The target is a bacterial protein containing a DUF523 domain, and the binder is a nanobody, a single antibody domain with loops known as CDR1, CDR2 and CDR3.

Target: MARRSRRLILLAHCILNQNAVVQPLARAPAVLQGVVSACVEAGVGLLQLPCPEMVARGPERAQDDRRGYDNDAYRALCRNLLAPLVAQVRAYRDAGYEVVGLVGIGNSPSCGLDTTNEGGARPGRGVFMEELLALLPELEGRYLEVPRRYGQDPAVTAAFDVRLQSFCAKGDLP

Starting nanobody: QVQLVESGGGLVQVGGSLRLSCVVSGSIRTLGQMGWYRQAPGKRREMVADIFAVGITVYAGSVKGRFTISRDNAKKTSYLQMNNVKPEDTGVYYCRLIGRGDYWGQGTQVTVSS

Computed backbone of the complex, before any changes:
Amino acid sequence: MARRSRRLILLAHCILNQNAVVQPLARAPAVLQGVVSACVEAGVGLLQLPCPEMVARGPERAQDDRRGYDNDAYRALCRNLLAPLVAQVRAYRDAGYEVVGLVGIGNSPSCGLDTTNEGGARPGRGVFMEELLALLPELEGRYLEVPRRYGQDPAVTAAFDVRLQSFCAKGDLP
Amino acid sequence: QVQLVESGGGLVQVGGSLRLSCVVSGSIRTLGQMGWYRQAPGKRREMVADIFAVGITVYAGSVKGRFTISRDNAKKTSYLQMNNVKPEDTGVYYCRLIGRGDYWGQGTQVTVSS
Repeated sequence: MARRSRRLILLAHCILNQNAVVQPLARAPAVLQGVVSACVEAGVGLLQLPCPEMVARGPERAQDDRRGYDNDAYRALCRNLLAPLVAQVRAYRDAGYEVVGLVGIGNSPSCGLDTTNEGGARPGRGVFMEELLALLPELEGRYLEVPRRYGQDPAVTAAFDVRLQSFCAKGDLP
Repeated sequence: QVQLVESGGGLVQVGGSLRLSCVVSGSIRTLGQMGWYRQAPGKRREMVADIFAVGITVYAGSVKGRFTISRDNAKKTSYLQMNNVKPEDTGVYYCRLIGRGDYWGQGTQVTVSS
């Protein structure tokens, strides 16, 4: 059998680098180990997204919500950061690789997928993920988001890791 | 406290050039996103240009190709070079800093005369 799995997953930047998160919201010192382990064990390659907030405002930025990020300048930045990644994803798909899906960050103003922050937590999508799914609409419905208390609540953490392993499983192979 | 002070505004002829400067003073160790906004009388404040923390720039369509934003982090300064100015560029120009906080300058008037 070939060594390469030909399967990959897109991960929000901070899953692989917690140093990009605003300090009060970091959930681990370096990486979300459980998320990484689940993907690796399923034989899925990790494609890290850029962190648009860190690029825009730096690593020492204050916390903000969608009201601060939902503007034309930030959306243009998001599209610029996504262009080379989108080209890579399309090249993999054209070559017959499987893009399993996307993992976002619940309640994030940029990286939320079903939940975001705008004057508080609410249903909705982060600005960066809106731009990503406009460029890769085939990922709609093929995602999970790291829940709010991941890394703080052991039951929430374990349940998400199990969901992610199932999500990454090779269920579509003959 | 953090203060932003614009300078370089004034009267400029149509087709001329002007350079605005924004100096950040006070207790701030790192700069984040810096921007220039403008407001004409009776109009909403609008983005002119942004330079992000990593140096990527974005411009309003009305100024692209004519205006250039830049920054000098050592001097805690952002610049807006305005070339080939038009009457619609008249207004009060504000600098903005977004990082550990969200700060605005008091503004500098630019008036384009024919």

Residues are numbered sequentially along each chain, not by an antibody convention. The site combines nonpolar helical residues of the target, including V55, A56, A73 and L77, with charged ones such as R57, E60, D64 and D65. All structures and binding effects described here come from prediction, not from experiments. Each mutant is made from and compared with the working design, the best one so far.

## Mutant 1: I98F, G99D

With I98F and G99D in CDR3, predicted affinity falls. I98 packs against target R57, whereas phenylalanine rests on target N71. The backbone hydrogen bond from G99 to target A62 disappears, as does the salt bridge between binder R100 and target E60, suggesting that the loop fits less well.

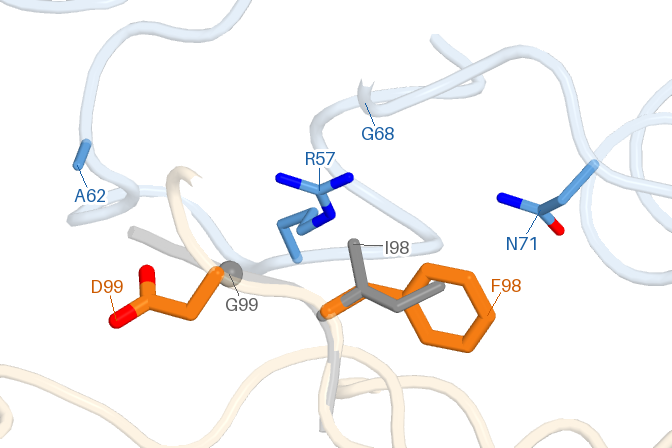
G99D and I98F near target R57, A62 and N71, with the old binder laid onto the new pose (old side chains gray, new ones orange, target residues blue). Here and below, any dashes link polar atoms that lie close in one sampled model; the text follows the consensus of the predictions, so the two can differ.

## Mutant 2: Q33W, F52R, G99Q

Combining Q33W in CDR1, F52R in CDR2 and G99Q in CDR3 is predicted to be strongly deleterious. No reliable complex emerges, so new contacts cannot be read. F52 normally lies against target A56, A73 and L77, and putting a charge on that nonpolar patch is a plausible cause.

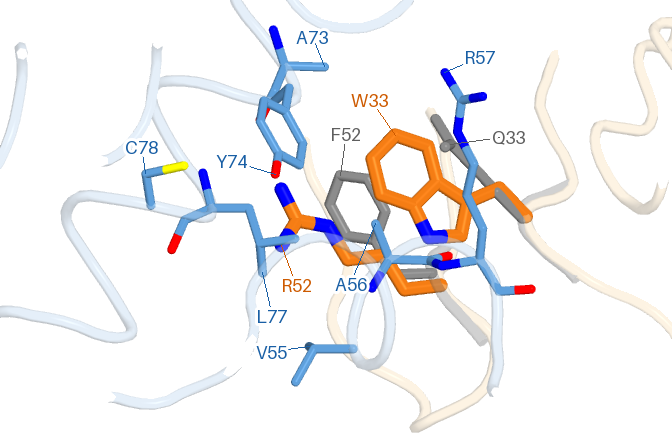
F52R and Q33W laid onto the earlier design's pose, near target A56, R57, A73 and L77.

## Mutant 3: G32N, A53V

Predicted affinity is far lower with G32N in CDR1 and A53V in CDR2, and the binder's placement becomes uncertain. G32 only grazes the target, but A53 forms backbone hydrogen bonds with target V55 and A56. Valine, which branches next to the backbone, may disturb that pairing.

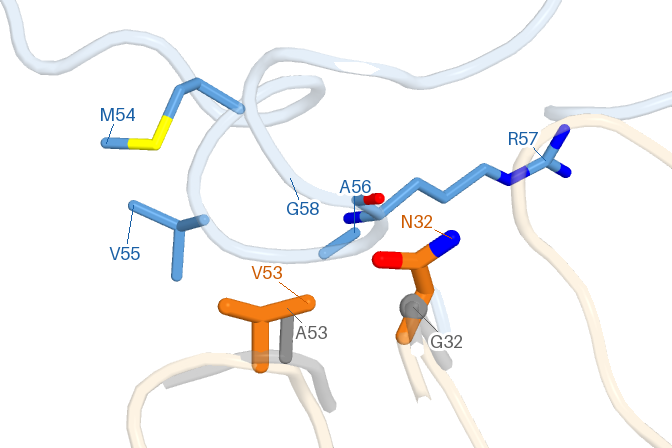
A53V and G32N beside target V55, A56 and R57.

## Mutant 4: F52W, R100Q

The mutant with F52W in CDR2 and R100Q in CDR3 is expected to be a weaker binder. Tryptophan keeps the phenylalanine's contacts and adds target Y74, but binder I56 slips off target L77. Glutamine still touches target E60 without the charge for a salt bridge. Either change could account for the loss.

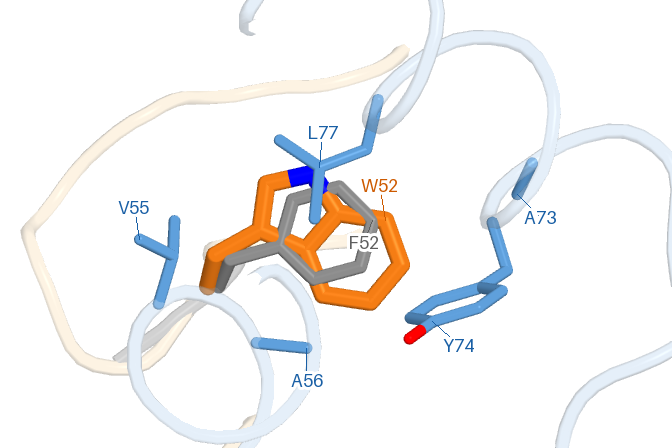
F52W among target A56, A73, Y74 and L77.

## Mutant 5: G99E, R100G

G99E and R100G in CDR3 are predicted to be roughly neutral. Glutamate hydrogen bonds to the backbone of target A62, as glycine did, while losing R100 removes the salt bridge to target E60. New hydrogen bonds, from binder R29 to the E60 backbone and from binder Q33 to target N71, may compensate. The starting sequence remains the working design.

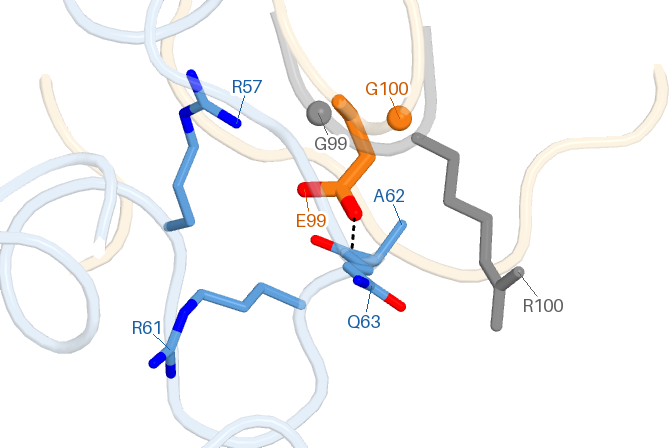
G99E and R100G near target R57, A62 and Q63, with the old binder laid onto the new pose.

## Mutant 6: R29S, T30N

The CDR1 pair R29S and T30N is computed to be unfavorable. Both original residues only brush target E60. Serine makes no lasting contact, and asparagine gains a hydrogen bond to the backbone of target R57, so the contacts offer no clear explanation.

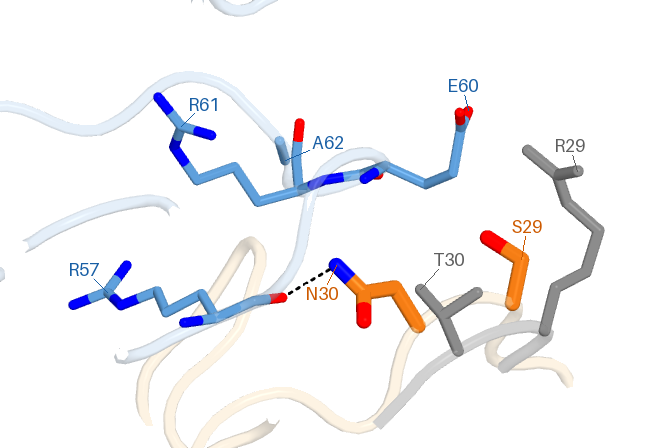
T30N and R29S near target R57 and E60, with the old binder laid onto the new pose.

## Mutant 7: G32N, Q33E, I56Y

With G32N and Q33E in CDR1 and I56Y in CDR2, predicted affinity rises. The CDR1 positions go from skimming target R57 to engaging it: N32 packs against it and E33 forms a salt bridge. Where isoleucine reaches only target L77, tyrosine spans V55 and L77 and hydrogen bonds to target N80.

These gains seem to outweigh the loss of backbone bonds to target V55, though no single substitution can be credited. The result also points to A53V as the likelier problem in mutant 3. This becomes the working design.

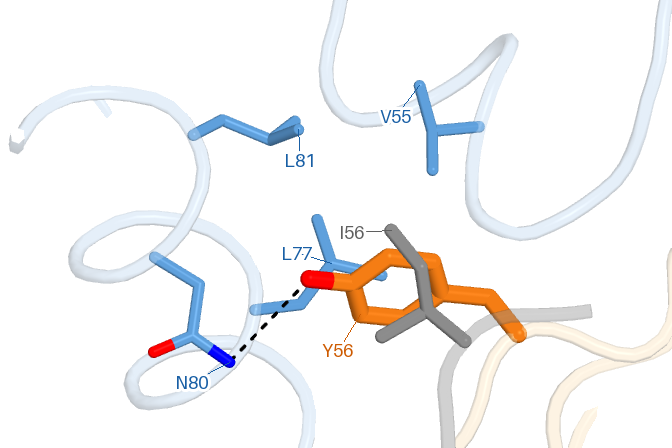
I56Y beside target V55, L77 and N80.

## Mutant 8: D50K, A53Y, V54Y

Predicted affinity falls sharply with D50K, A53Y and V54Y, all in CDR2, and the model cannot settle on a complex. The substitutions reverse a charge beside target A73 and put large rings where the loop runs closely along target V55, A56 and R57. Either could be disruptive.

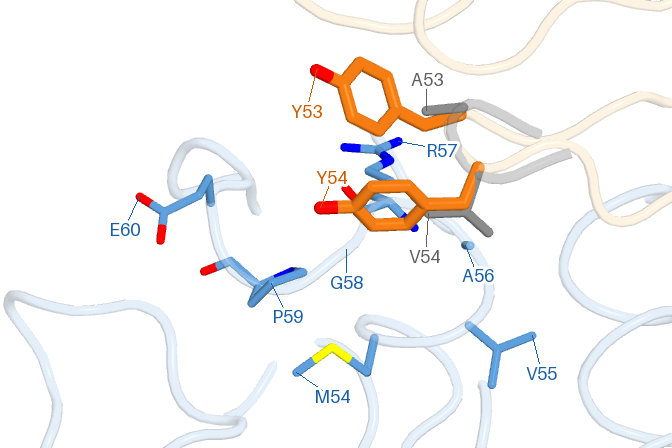
V54Y and A53Y laid onto the earlier design's pose, along target V55, A56 and R57.

## Mutant 9: N32Q, F52V

N32Q in CDR1 with F52V in CDR2 is computed to be highly unfavorable, leaving no trustworthy pose. Glutamine lengthens a side chain that rests on target R57. Valine is probably too small to cover target A56, A73, Y74 and L77 as F52 does.

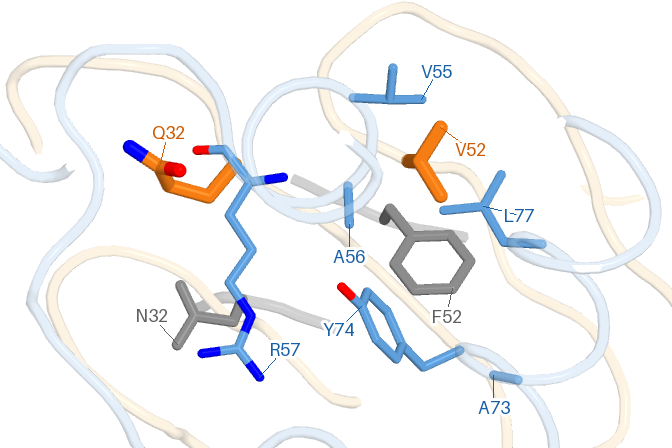
F52V and N32Q near target A56, R57, A73 and L77.

## Mutant 10: F52I, Y56I

The CDR2 mutant with F52I and Y56I is expected to be a much weaker binder. Its position on the target is unresolved. Both aromatic rings that lie on target L77 are gone, which suggests that branched hydrophobic side chains cannot replace their broad, flat surfaces.

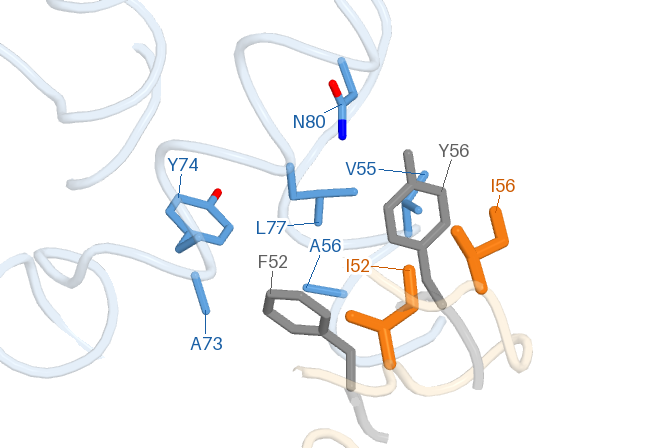
F52I and Y56I facing target V55, A73, L77 and N80.

## Mutant 11: V58P, R96K, I98A

V58P in CDR2, together with R96K and I98A in CDR3, is predicted to be severely deleterious. No dependable complex is found. R96 and I98 have only glancing contacts in the working design, whereas V58 packs against target A73, A76 and L77. Proline lacks a backbone NH and may distort the strand that presents this side chain.

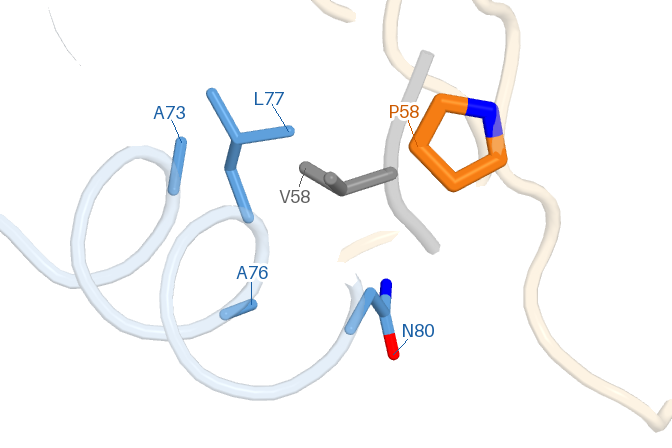
V58P opposite target A73, A76 and L77.

## Mutant 12: F52V, V54L

With F52V and V54L in CDR2, predicted affinity is far lower, again without a credible pose. Leucine adds bulk where V54 meets target V55, A56 and R57. Removing the F52 ring is the stronger suspect, since mutants 9 and 10 also lack it.

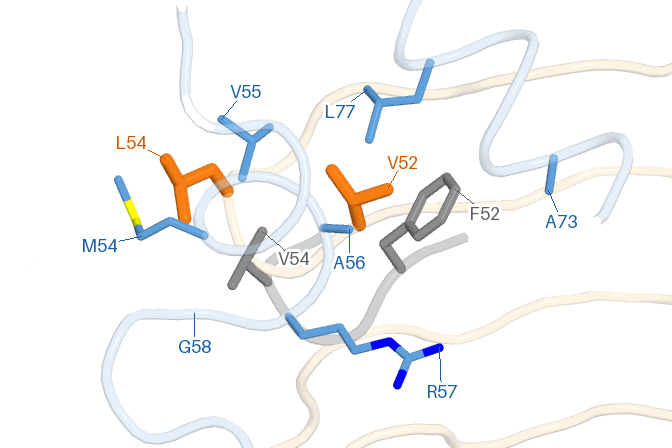
F52V and V54L near target V55, A56, A73 and L77.

## Mutant 13: A53F, Y56F

A53F and Y56F in CDR2 leave predicted affinity about the same. F53 keeps the backbone bond to target A56, restores the one to V55 and lies along R57, G58 and P59, so a large residue can fit here. F56 gives up the hydrogen bond to target N80 but still covers V55 and L77 and reaches L81. The ring may therefore matter more than the hydroxyl. Neither substitution is kept.

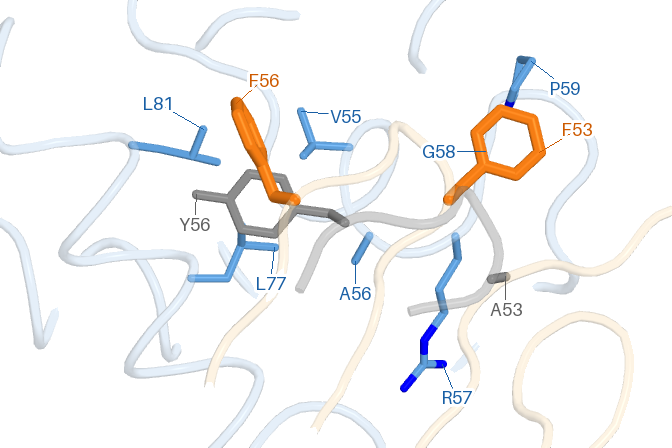
A53F and Y56F alongside target V55, R57, P59, L77 and L81.

## Mutant 14: Y56A, R96P, I98F

Predicted affinity falls with Y56A in CDR2 and R96P and I98F in CDR3. Alanine hardly reaches target V55 and L77 and cannot bond to N80 as tyrosine does. The CDR3 positions lose contacts that were already faint. The missing ring is a likely contributor, though proline could also reshape CDR3.

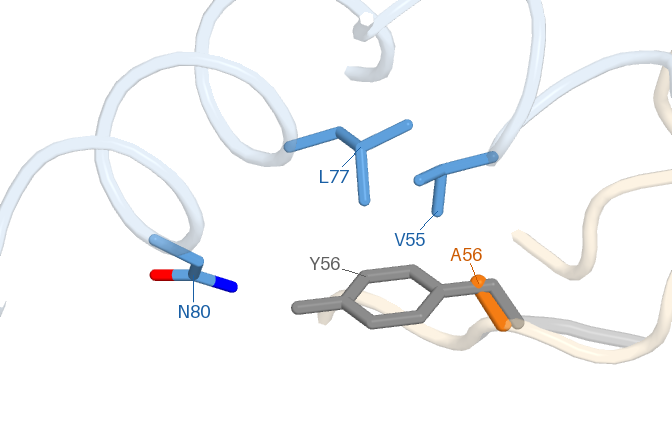
Y56A opposite target V55, L77 and N80.

## Mutant 15: R29S, R96K

R29S in CDR1 with R96K in CDR3 is predicted to be beneficial. Position 29 has no stable target contact before or after, and lysine loses the arginine's light touch on target N71. Binder E33 gains a hydrogen bond to N71, so the benefit may be indirect. Both substitutions appeared earlier in less favorable company, and both now enter the working design.

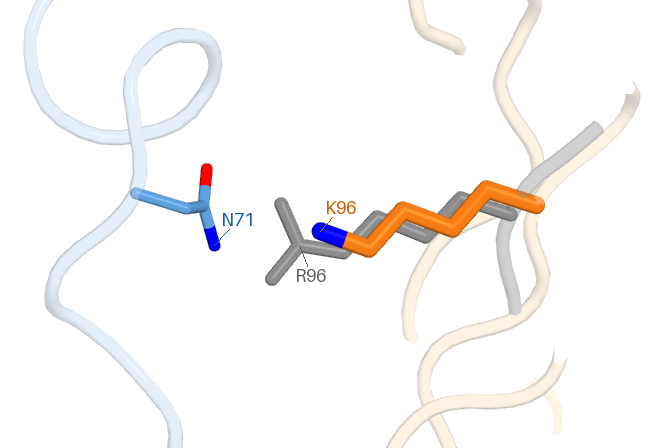
R96K near target N71.

## Mutant 16: E33T, V54T

The mutant with E33T in CDR1 and V54T in CDR2 is expected to be a stronger binder. T33 gives up the bond to target N71 and only grazes A73. T54 is about the size of valine and keeps its packing on target A56 and R57, but adds a hydroxyl. It hydrogen bonds to the backbone of target V55 and pairs backbone to backbone with A56.

Binder R100 now forms salt bridges with target D64 and D65, although it also sits near the like-charged R67. These gains appear to outweigh the lost bond from binder Y56 to target N80 and the looser packing of binder V58. Both substitutions are carried forward.

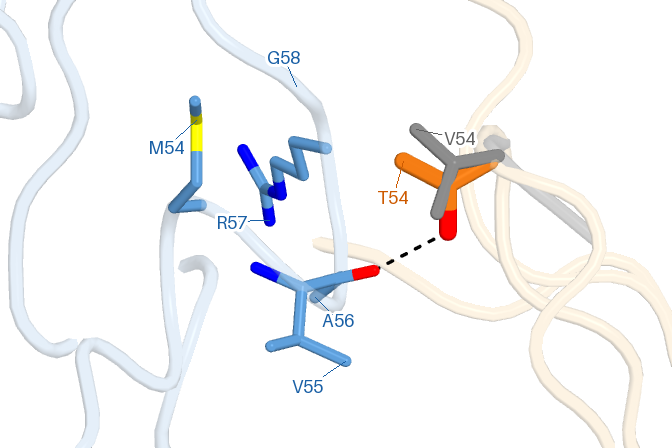
V54T against target V55, A56 and R57.

## Mutant 17: D50I, V58P

D50I and V58P in CDR2 are computed to be strongly unfavorable. Isoleucine packs on target A73 just as aspartate does, and proline loses only slight contacts with target A76, L77 and N80. That hardly explains so large a drop, but V58P recurs from mutant 11, consistent with a backbone problem.

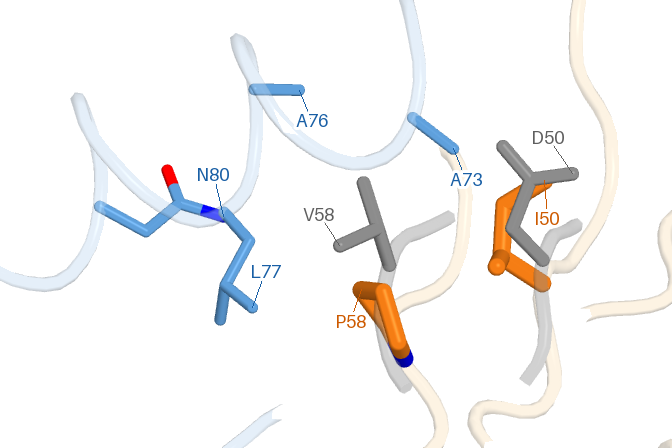
D50I and V58P near target A73, A76 and L77.

## Mutant 18: N32G, Y56I

Predicted affinity is much lower with N32G in CDR1 and Y56I in CDR2, which restore the starting residues. Glycine loses the packing on target R57, and isoleucine touches target V55 but no longer L77. This supports the value of the pair introduced in mutant 7, without separating their effects.

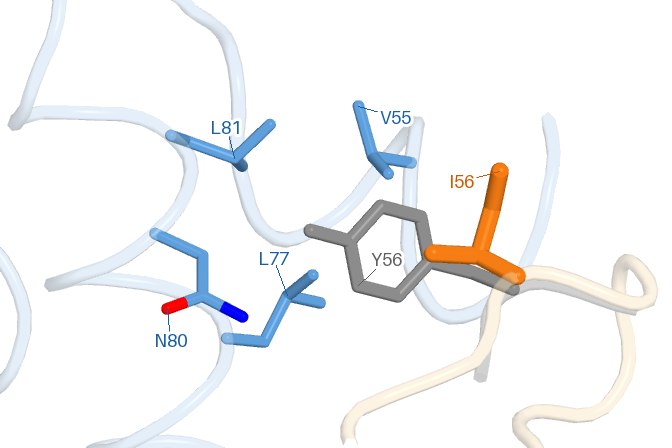
Y56I beside target V55, L77 and L81.

## What this target wants

The best design is mutant 16, which carries R29S, G32N, Q33T, V54T, I56Y and R96K. Its predicted affinity is far higher than that of the starting nanobody, and its interface is modelled with confidence.

Final nanobody: QVQLVESGGGLVQVGGSLRLSCVVSGSISTLNTMGWYRQAPGKRREMVADIFATGYTVYAGSVKGRFTISRDNAKKTSYLQMNNVKPEDTGVYYCKLIGRGDYWGQGTQVTVSS

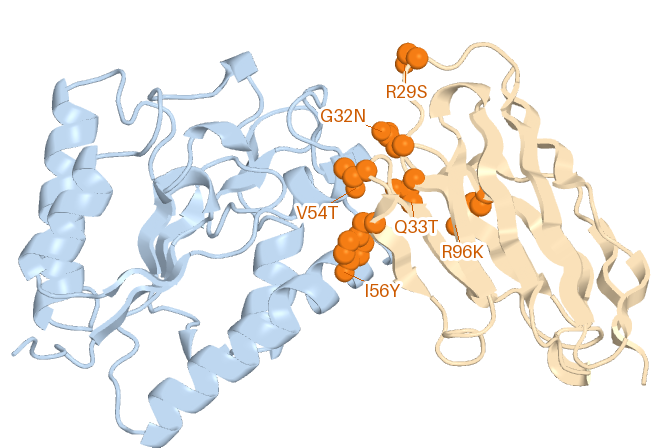
The final complex, with the target pale blue, the binder pale orange and side chains that differ from the start as orange spheres.

The predictions favor an interface built around CDR2. They favor phenylalanine at binder position 52, covering target A56, A73, Y74 and L77, and another aromatic ring at 56, lying across target V55 and L77. Between them, positions 53 and 54 pair with the target's backbone. Alanine or phenylalanine is accommodated at 53, and a small hydrogen-bonding threonine suits 54.

Around this core, the best design sets binder N32 against target R57, D50 against A73 and I98 against N71. Binder R100 reaches the acidic D64 and D65, though an earlier design could spare this arginine when G99E came with its removal.

The predictions argue against a charged or aliphatic side chain at binder position 52, a return to isoleucine or alanine at 56, and proline at 58. More tentatively, they disfavor valine at 53 and replacing D50. Every substitution was tried alongside others, so the patterns that recur across mutants deserve the most weight.